The target is a mechanosensitive ion channel protein, or possibly one domain of it. Its binding site combines a largely hydrophobic helical surface with exposed strand edges and neighboring loops. The binder is a 91-residue miniprotein that meets this site with two helices and the loops near both ends of its chain. All structures and effects on binding described here are computed predictions, not measurements.

Target sequence: MKKVYFATKADVERLHSFFGQANKKDDKINELYAQFMILEEAEEIRAVIGYEQSGEDVLIRSCLFTPHVDKQTFLYFFEMFLQYMKEKSVQQLYLLTNHPQSVPIFQFFDFFTIEKDEVPEGIQQLEHFCKNIKEQNAIILNCQLFTKLSTD

Starting binder sequence: NLTELTEELEKEKGKKLRKKMDKQYDQFVQQYADTQGYTVEELKQMEKDEFGGDRADFVMWLLFEPVVKSYPDPEEIIQFDGNYKPRPKKQ

A model of the two together, with the target as the first chain:
């Protein structure tokens, strides 16, 4: 049975362990654990999406999955994250990657490459953005969760 | 907040995603051809030969295969965003 939920304080150690398996440390887990969406299967973490919010905008700050997760299950997991953001009236999502091979997955969800000067100041001031925008070959992706149509 | 993903719920929601993949087939075939050094005709033949003509399964493969093959260790946790730093292969 697969479960999707946002972490509670009881999950903090599991999150640290999961990131450690990826040779990652996330210095905001202890503070922001409630903003990490978890996909669990057989009582194991299989995927994680973390975020930070500034006003009506969100920066995705960790999108990890194990090779044991089914690809369709991961895509559905990401769709659930997007639906949750829509339900919270988040208007714009942003993410950074220096891994261009991941771009098609995000394009499937209607993310598009944008330039740094198109990123809201509130998102640019987040520590995760500041650190990762400096990486070689950083790519900025943006998704509008509510498409405005001007056609009458 | 908590959602259990039953087999039945996954199948129903999976149908929606697969329908979107089918509608976006031409876009992602062309993009993969342009970025990975294939012709569109080679990719269409691969879909028939290896995926039984299932466009949704093929699109899903097109989306994930570039990321997966960029990791030298098949057991490695894959990060799609942020600060990707692949491990060197063991010598």
């Amino acid at each position: 049975m697969k479960k999707v939920y946002f972490a509670t304080k009881a999950d903090v150690e599991r999150l640290h362990s999961f990131f450690g398996q990826a040779n990652k440390k996330d210095d905001k887990i202890n503070e922001l654990y409630a903003q990490f969406m978890i996909l669990e299967e057989a009582e194991e973490i299989r995927a994680v999406i973390g975020y930070e919010q500034s006003g009506e905008d969100v920066l995705i700050r960790s999108c990890l999955f194990t090779p044991h997760v089914d690809k369709q299950t991961f895509l559905y997991f990401f769709e659930m994250f997007l639906q949750y953001m829509k339900e919270k009236s988040v208007q714009q999502l942003y993410l950074l990657t220096n891994h261009p091979q991941s771009v098609p997955i995000f394009q499937f969800f209607d993310f598009f490459t944008i330039e740094k000067d198109e990123v809201p100041e509130g998102i640019q001031q987040l520590e995760h953005f500041c650190k990762n925008i400096k990486e070689q070959n950083a790519i900025i992706l943006n998704c509008q969760l509510f498409t405005k149509l001007s056609t009458d | 907040n908590l959602t259990e993903l039953t087999e039945e719920l996954e199948k129903e929601k999976g149908k929606k995603l697969r329908k979107k993949m089918d509608k976006q087939y031409d876009q992602f075939v062309q993009q993969y051809a342009d970025t990975q050094g294939y012709t569109v005709e080679e990719l269409k033949q691969m879909e028939k030969d290896e995926f039984g003509g299932d466009r949704a399964d093929f699109v899903m493969w097109l989306l994930f295969e570039p990321v997966v093959k960029s990791y030298p260790d098949p057991e490695e946790i894959i990060q799609f965003d942020g600060n990707y730093k692949p491990r060197p292969k063991k010598q």

Each design makes one mutation in the parent sequence, meaning the best binder so far. The first puts tyrosine in place of Leu5, an N-terminal loop residue that touches target Lys2, Val4 and Tyr76 and forms a backbone hydrogen bond with Lys2. The mutation is predicted to be binding-neutral and is not kept. Tyr5 loses those interactions and only grazes Tyr76, but binder Leu2 settles against target Val4 and Phe6, which may compensate.

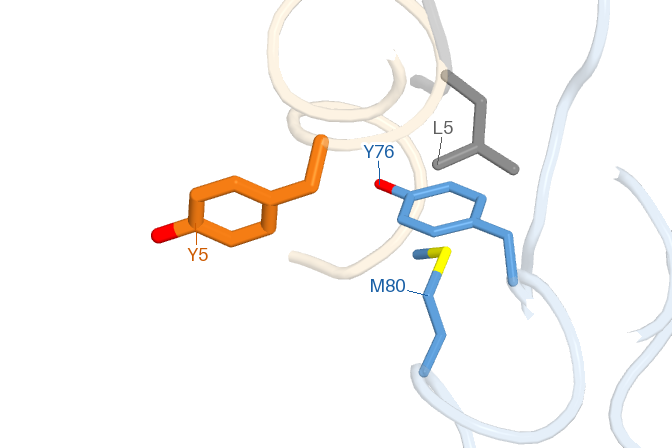
Tyrosine (orange) in place of Leu5 (gray, overlaid on the new pose), with target Tyr76 and Met80 in blue. Only one of the repeated predictions is pictured each time, with dashes for its possible hydrogen bonds; the description keeps to bonds found in a majority of the models.

The next design has lysine in place of Glu4, a loop residue resting on target Met1. The binder likely binds as before. Lys4 keeps that contact, which suggests that charge matters little here.

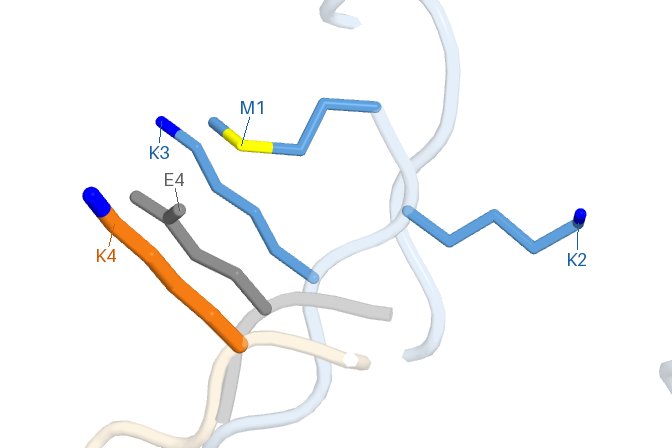
Lysine in place of Glu4, with target Met1, Lys2 and Lys3.

In the C-terminal loop, histidine goes in place of Tyr84, which lies against target His99 and hydrogen-bonds through its backbone to Asn98. The modelled association is on par with the parent sequence. His84 preserves both interactions and adds a hydrogen bond to His99, perhaps worth little in competition with water.

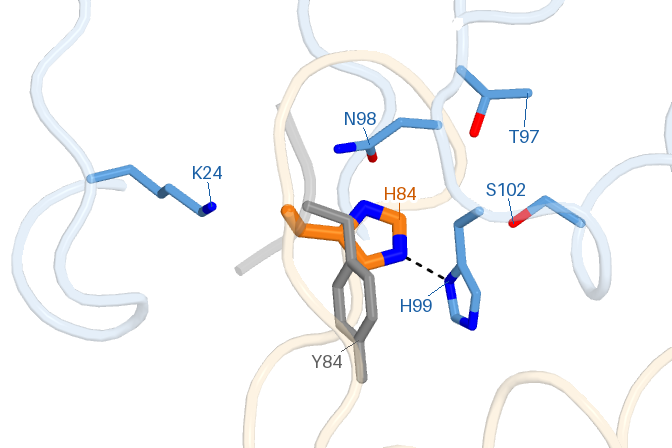
Histidine in place of Tyr84, with target Thr97, Asn98 and His99.

In the first helix, phenylalanine goes in place of Leu17, which contacts target Leu75, Tyr76 and Phe108. Predicted binding is indistinguishable from that of the parent sequence. The ring also reaches target Glu79 and Phe109, but leucine apparently covers this hydrophobic patch well enough.

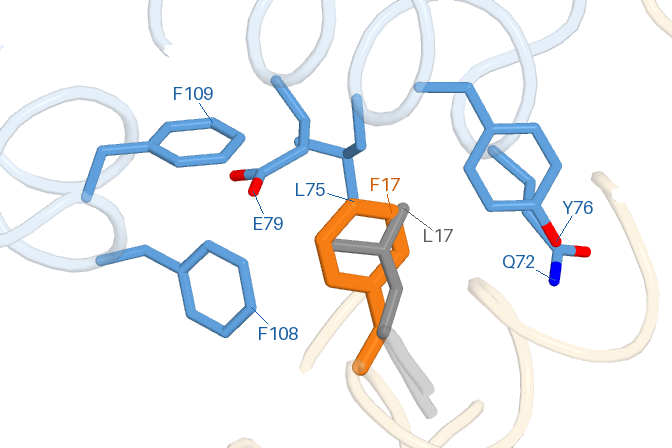
Phenylalanine in place of Leu17, with target Leu75, Tyr76, Glu79, Phe108 and Phe109.

Another design puts arginine in place of Asn83, a loop residue that touches target Glu135 and whose backbone hydrogen-bonds to Lys24 and Asn132. The computed effect on binding is neutral. Arg83 retains the Asn132 and Glu135 contacts and loses the bond to Lys24. It forms no salt bridge with Glu135, which may be why the added charge brings nothing.

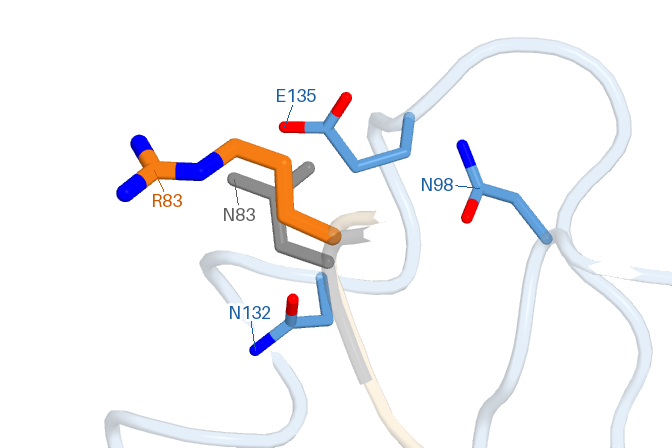
Arginine in place of Asn83, with target Asn98, Asn132 and Glu135.

Proline in place of Asn83 alters the backbone that bonds to target Lys24 and Asn132. The binder is expected to hold about as tightly as before. Both bonds disappear, as does the one from binder Gly82 to target Asn98, while Pro83 leans on target Asn132 and Glu135. A stiffer loop might offset the losses.

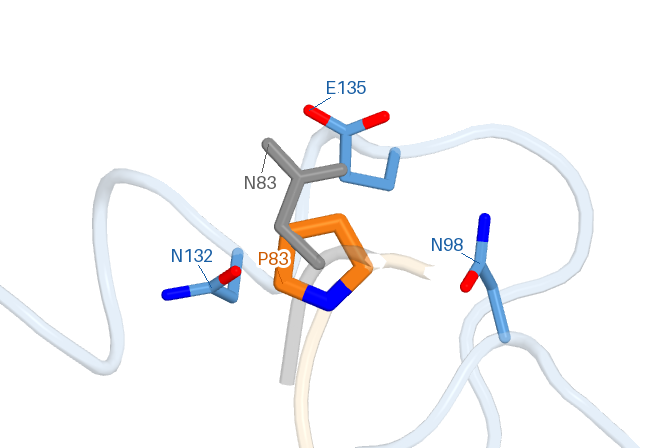
Proline in place of Asn83, with target Asn98, Asn132 and Glu135.

In the same loop, leucine goes in place of Phe80, which occupies a pocket formed by target Cys63, Phe65, Phe74, Ser102, Ile105 and Phe106. The predicted association is favored over the parent sequence, and Leu80 is carried forward. Leucine touches the same residues and keeps the backbone hydrogen bonds to target Cys63, Thr97 and Ser102. Elsewhere, binder Gln24 meets target Phe108, and binder Asn83 bonds to target Asn98. The unchanged pocket contacts do not explain the gain, though a smaller, more flexible side chain may fit among the aromatic rings with less strain.

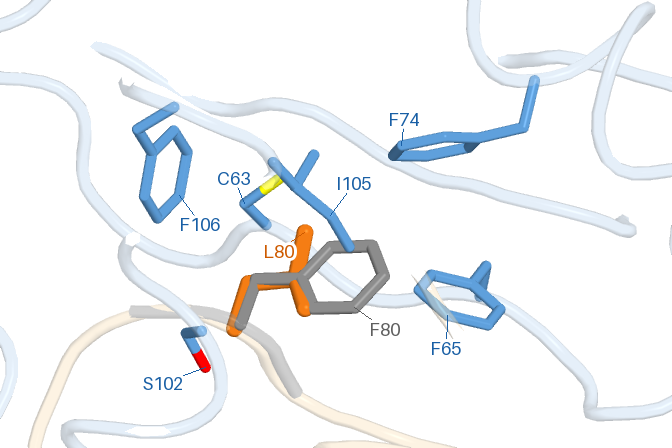
Leucine in place of Phe80, with target Cys63, Phe65, Phe74, Ser102, Ile105 and Phe106.

Proline in place of Asn83 is now tried alongside Leu80, where the asparagine bonds to target Lys24, Asn98 and Asn132 and touches Glu135. Computed binding matches that of the new parent sequence. Pro83 again gives up the hydrogen bonds and rests on Asn132 and Glu135, so those bonds appear dispensable.

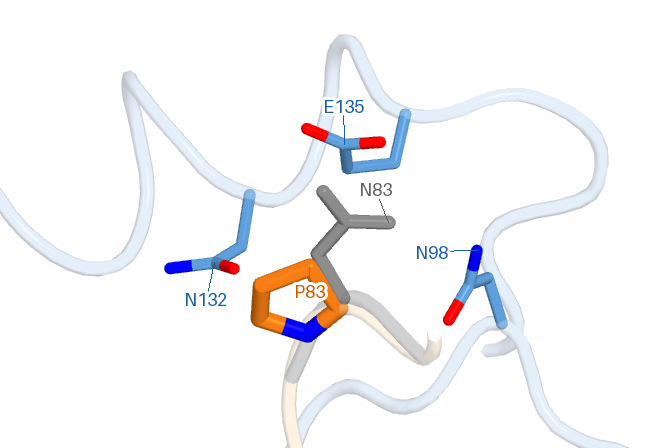
Proline in place of Asn83, shown beside target Asn98, Asn132 and Glu135.

Next, isoleucine goes in place of Gln79, a loop residue lying on target Leu64. The mutation is predicted to leave binding unchanged. Ile79 also reaches target Ala22 and Lys24, but binder Asn83 loses its backbone bond to Lys24, and the changes may cancel.

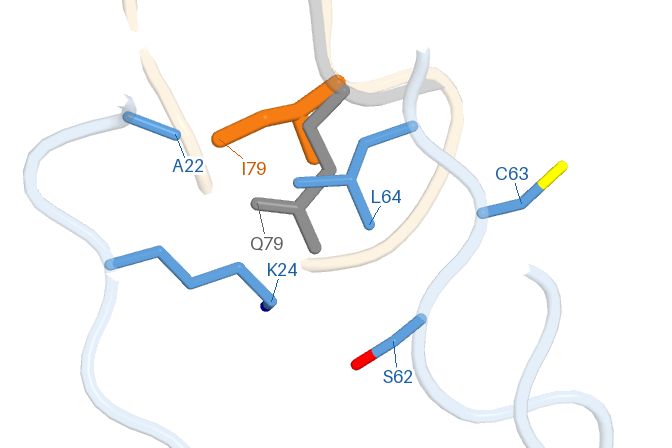
Isoleucine in place of Gln79, with target Ala22, Lys24 and Leu64.

Asparagine in place of Gln79 shortens the side chain at that same contact with target Leu64. The binder likely binds no differently. Asn79 still touches Leu64, and with polar and nonpolar residues faring alike, this side chain probably contributes little.

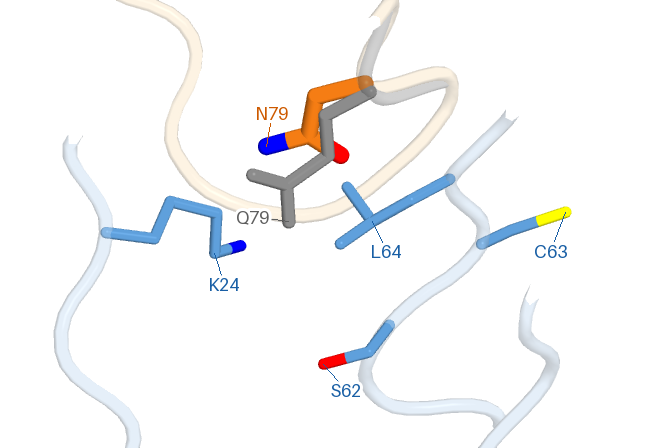
Asparagine in place of Gln79, with target Lys24, Ser62, Cys63 and Leu64.

Near the N-terminus, leucine goes in place of Thr3, which pairs its backbone with target Val4 and touches Met80. The modelled association is level with the parent sequence. Leu3 makes the same contacts, so its greater hydrophobicity seems to go unused.

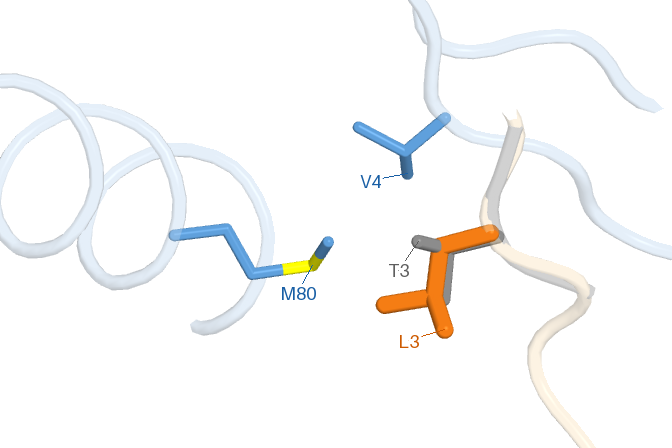
Leucine in place of Thr3, with target Val4 and Met80.

In the first helix, leucine goes in place of Lys13, which lies against target Tyr76. Predicted binding is superior to that of the parent sequence, and Leu13 is carried forward with Leu80. The leucine contacts target Tyr76, Glu79 and Met80, while binder Lys16 forms a salt bridge with Glu79 and binder Glu10 comes to rest on Tyr76. A nonpolar, helix-favoring residue probably covers the tyrosine and methionine without the cost of partly burying a charge.

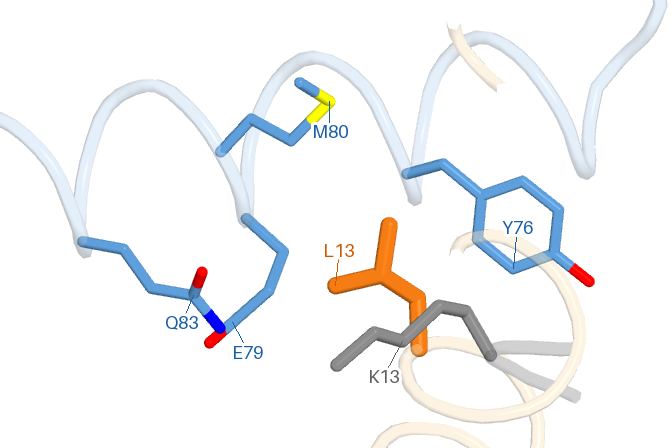
Leucine in place of Lys13, with target Tyr76, Glu79, Met80 and Gln83.

Another design has isoleucine in place of Gly82, a loop residue that hydrogen-bonds to the backbones of target Leu96 and Asn98. The binder likely binds as well as the parent sequence does. Ile82 trades those bonds for a backbone bond to target Lys24 and packing against Leu96, Thr97, Asn98 and Asn132, while binder Asp81 gains a salt bridge to Lys24. The exchange appears roughly even.

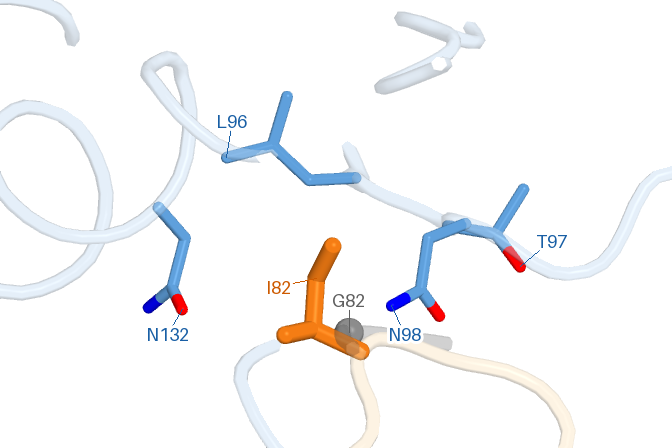
Isoleucine in place of Gly82, with target Leu96, Thr97, Asn98 and Asn132.

Within the first helix, proline goes in place of Gly14, which only brushes target Tyr76. The mutation is predicted to disfavor binding, so Gly14 stays. Pro14 makes fuller contact with Tyr76, but binder Thr3 and Leu5 lose their backbone bonds to target Val4 and Lys2, and binder Glu4 leaves target Met1. Proline lacks the amide hydrogen used in helical bonding, so it may distort the helix and displace the preceding loop.

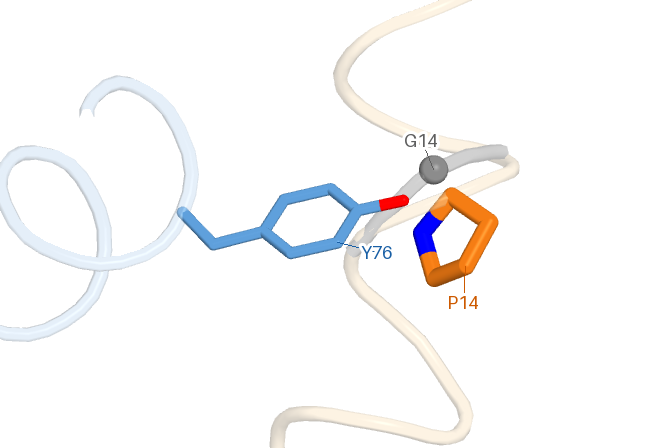
Proline in place of Gly14, with target Tyr76.

In the loop after the third helix, glutamate goes in place of Pro74, which has a glancing contact with target Pro67. The computed association is on par with the parent sequence. Glu74 remains just as peripheral, probably too far out to matter.

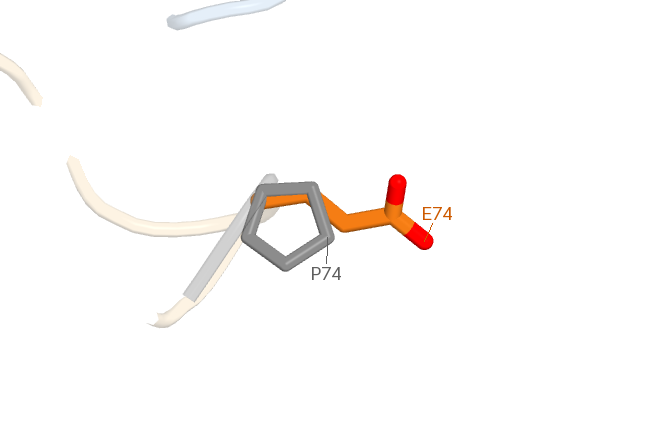
Glutamate in place of Pro74, with no target residue near enough to be drawn.

Lysine is tried in place of Thr3, which in this parent sequence engages only the backbone of target Val4. Predicted binding cannot be told apart from that of the parent sequence. The lysine keeps the bond and touches target Met80. As with leucine here, the result suggests an interaction carried by the backbone.

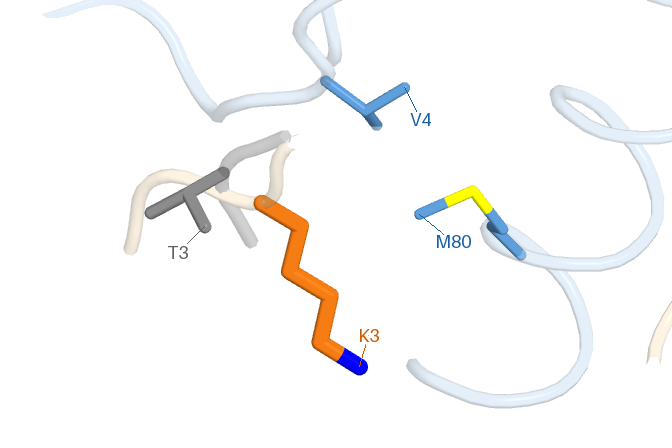
Lysine in place of Thr3, with target Val4 and Met80.

Asparagine goes in place of Glu75, a loop residue that hydrogen-bonds to target His68. The mutation is modelled as binding-neutral. Asn75 loses the bond and only skims target Pro67 and His68, implying that this outlying bond adds little.

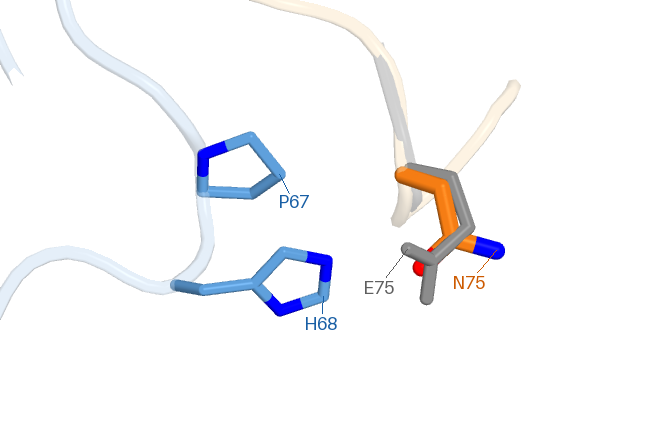
Asparagine in place of Glu75, with target Pro67 and His68.

The best design of the series carries leucine in place of both Lys13 and Phe80. It is predicted to bind far better than the starting binder, and its interface is modelled with confidence.

Final binder sequence: NLTELTEELEKELGKKLRKKMDKQYDQFVQQYADTQGYTVEELKQMEKDEFGGDRADFVMWLLFEPVVKSYPDPEEIIQLDGNYKPRPKKQ

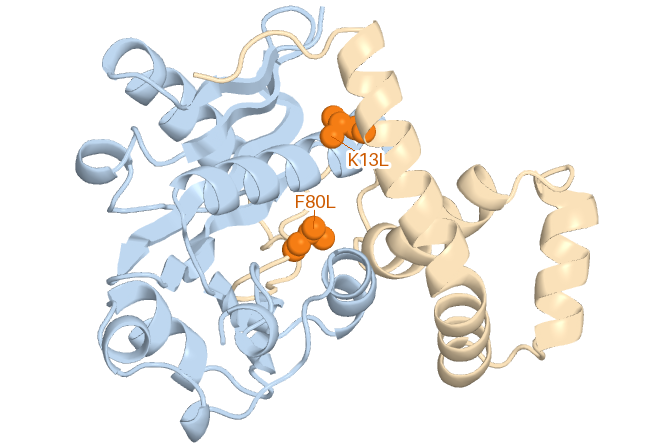
The final complex, with the target in pale blue, the binder in pale orange, and binder Leu13 and Leu80 as orange spheres.

For this target, the predictions favor well-fitted hydrophobic side chains supported by backbone pairing. Leucine is preferred to phenylalanine at binder position 80, in the pocket lined by target Phe65, Phe74 and Phe106, and to lysine at position 13, over target Tyr76 and Met80. Binder position 17 accepts either leucine or phenylalanine. Binder Met21, Phe28, Leu63, Phe64 and Ile77 supply further nonpolar contact, although no mutation tests them.

Backbone hydrogen bonds attach binder positions 3 and 5 to target Val4 and Lys2, and positions 78 and 80 to target Phe65 and Cys63. The substitutions tried at binder positions 3, 4, 5, 74, 75, 79, 82, 83 and 84 are tolerated, but extra contacts there bring no predicted gain. The change to avoid is proline at position 14, which in the model improves a local contact while undoing the backbone pairing of the binder's N-terminal loop.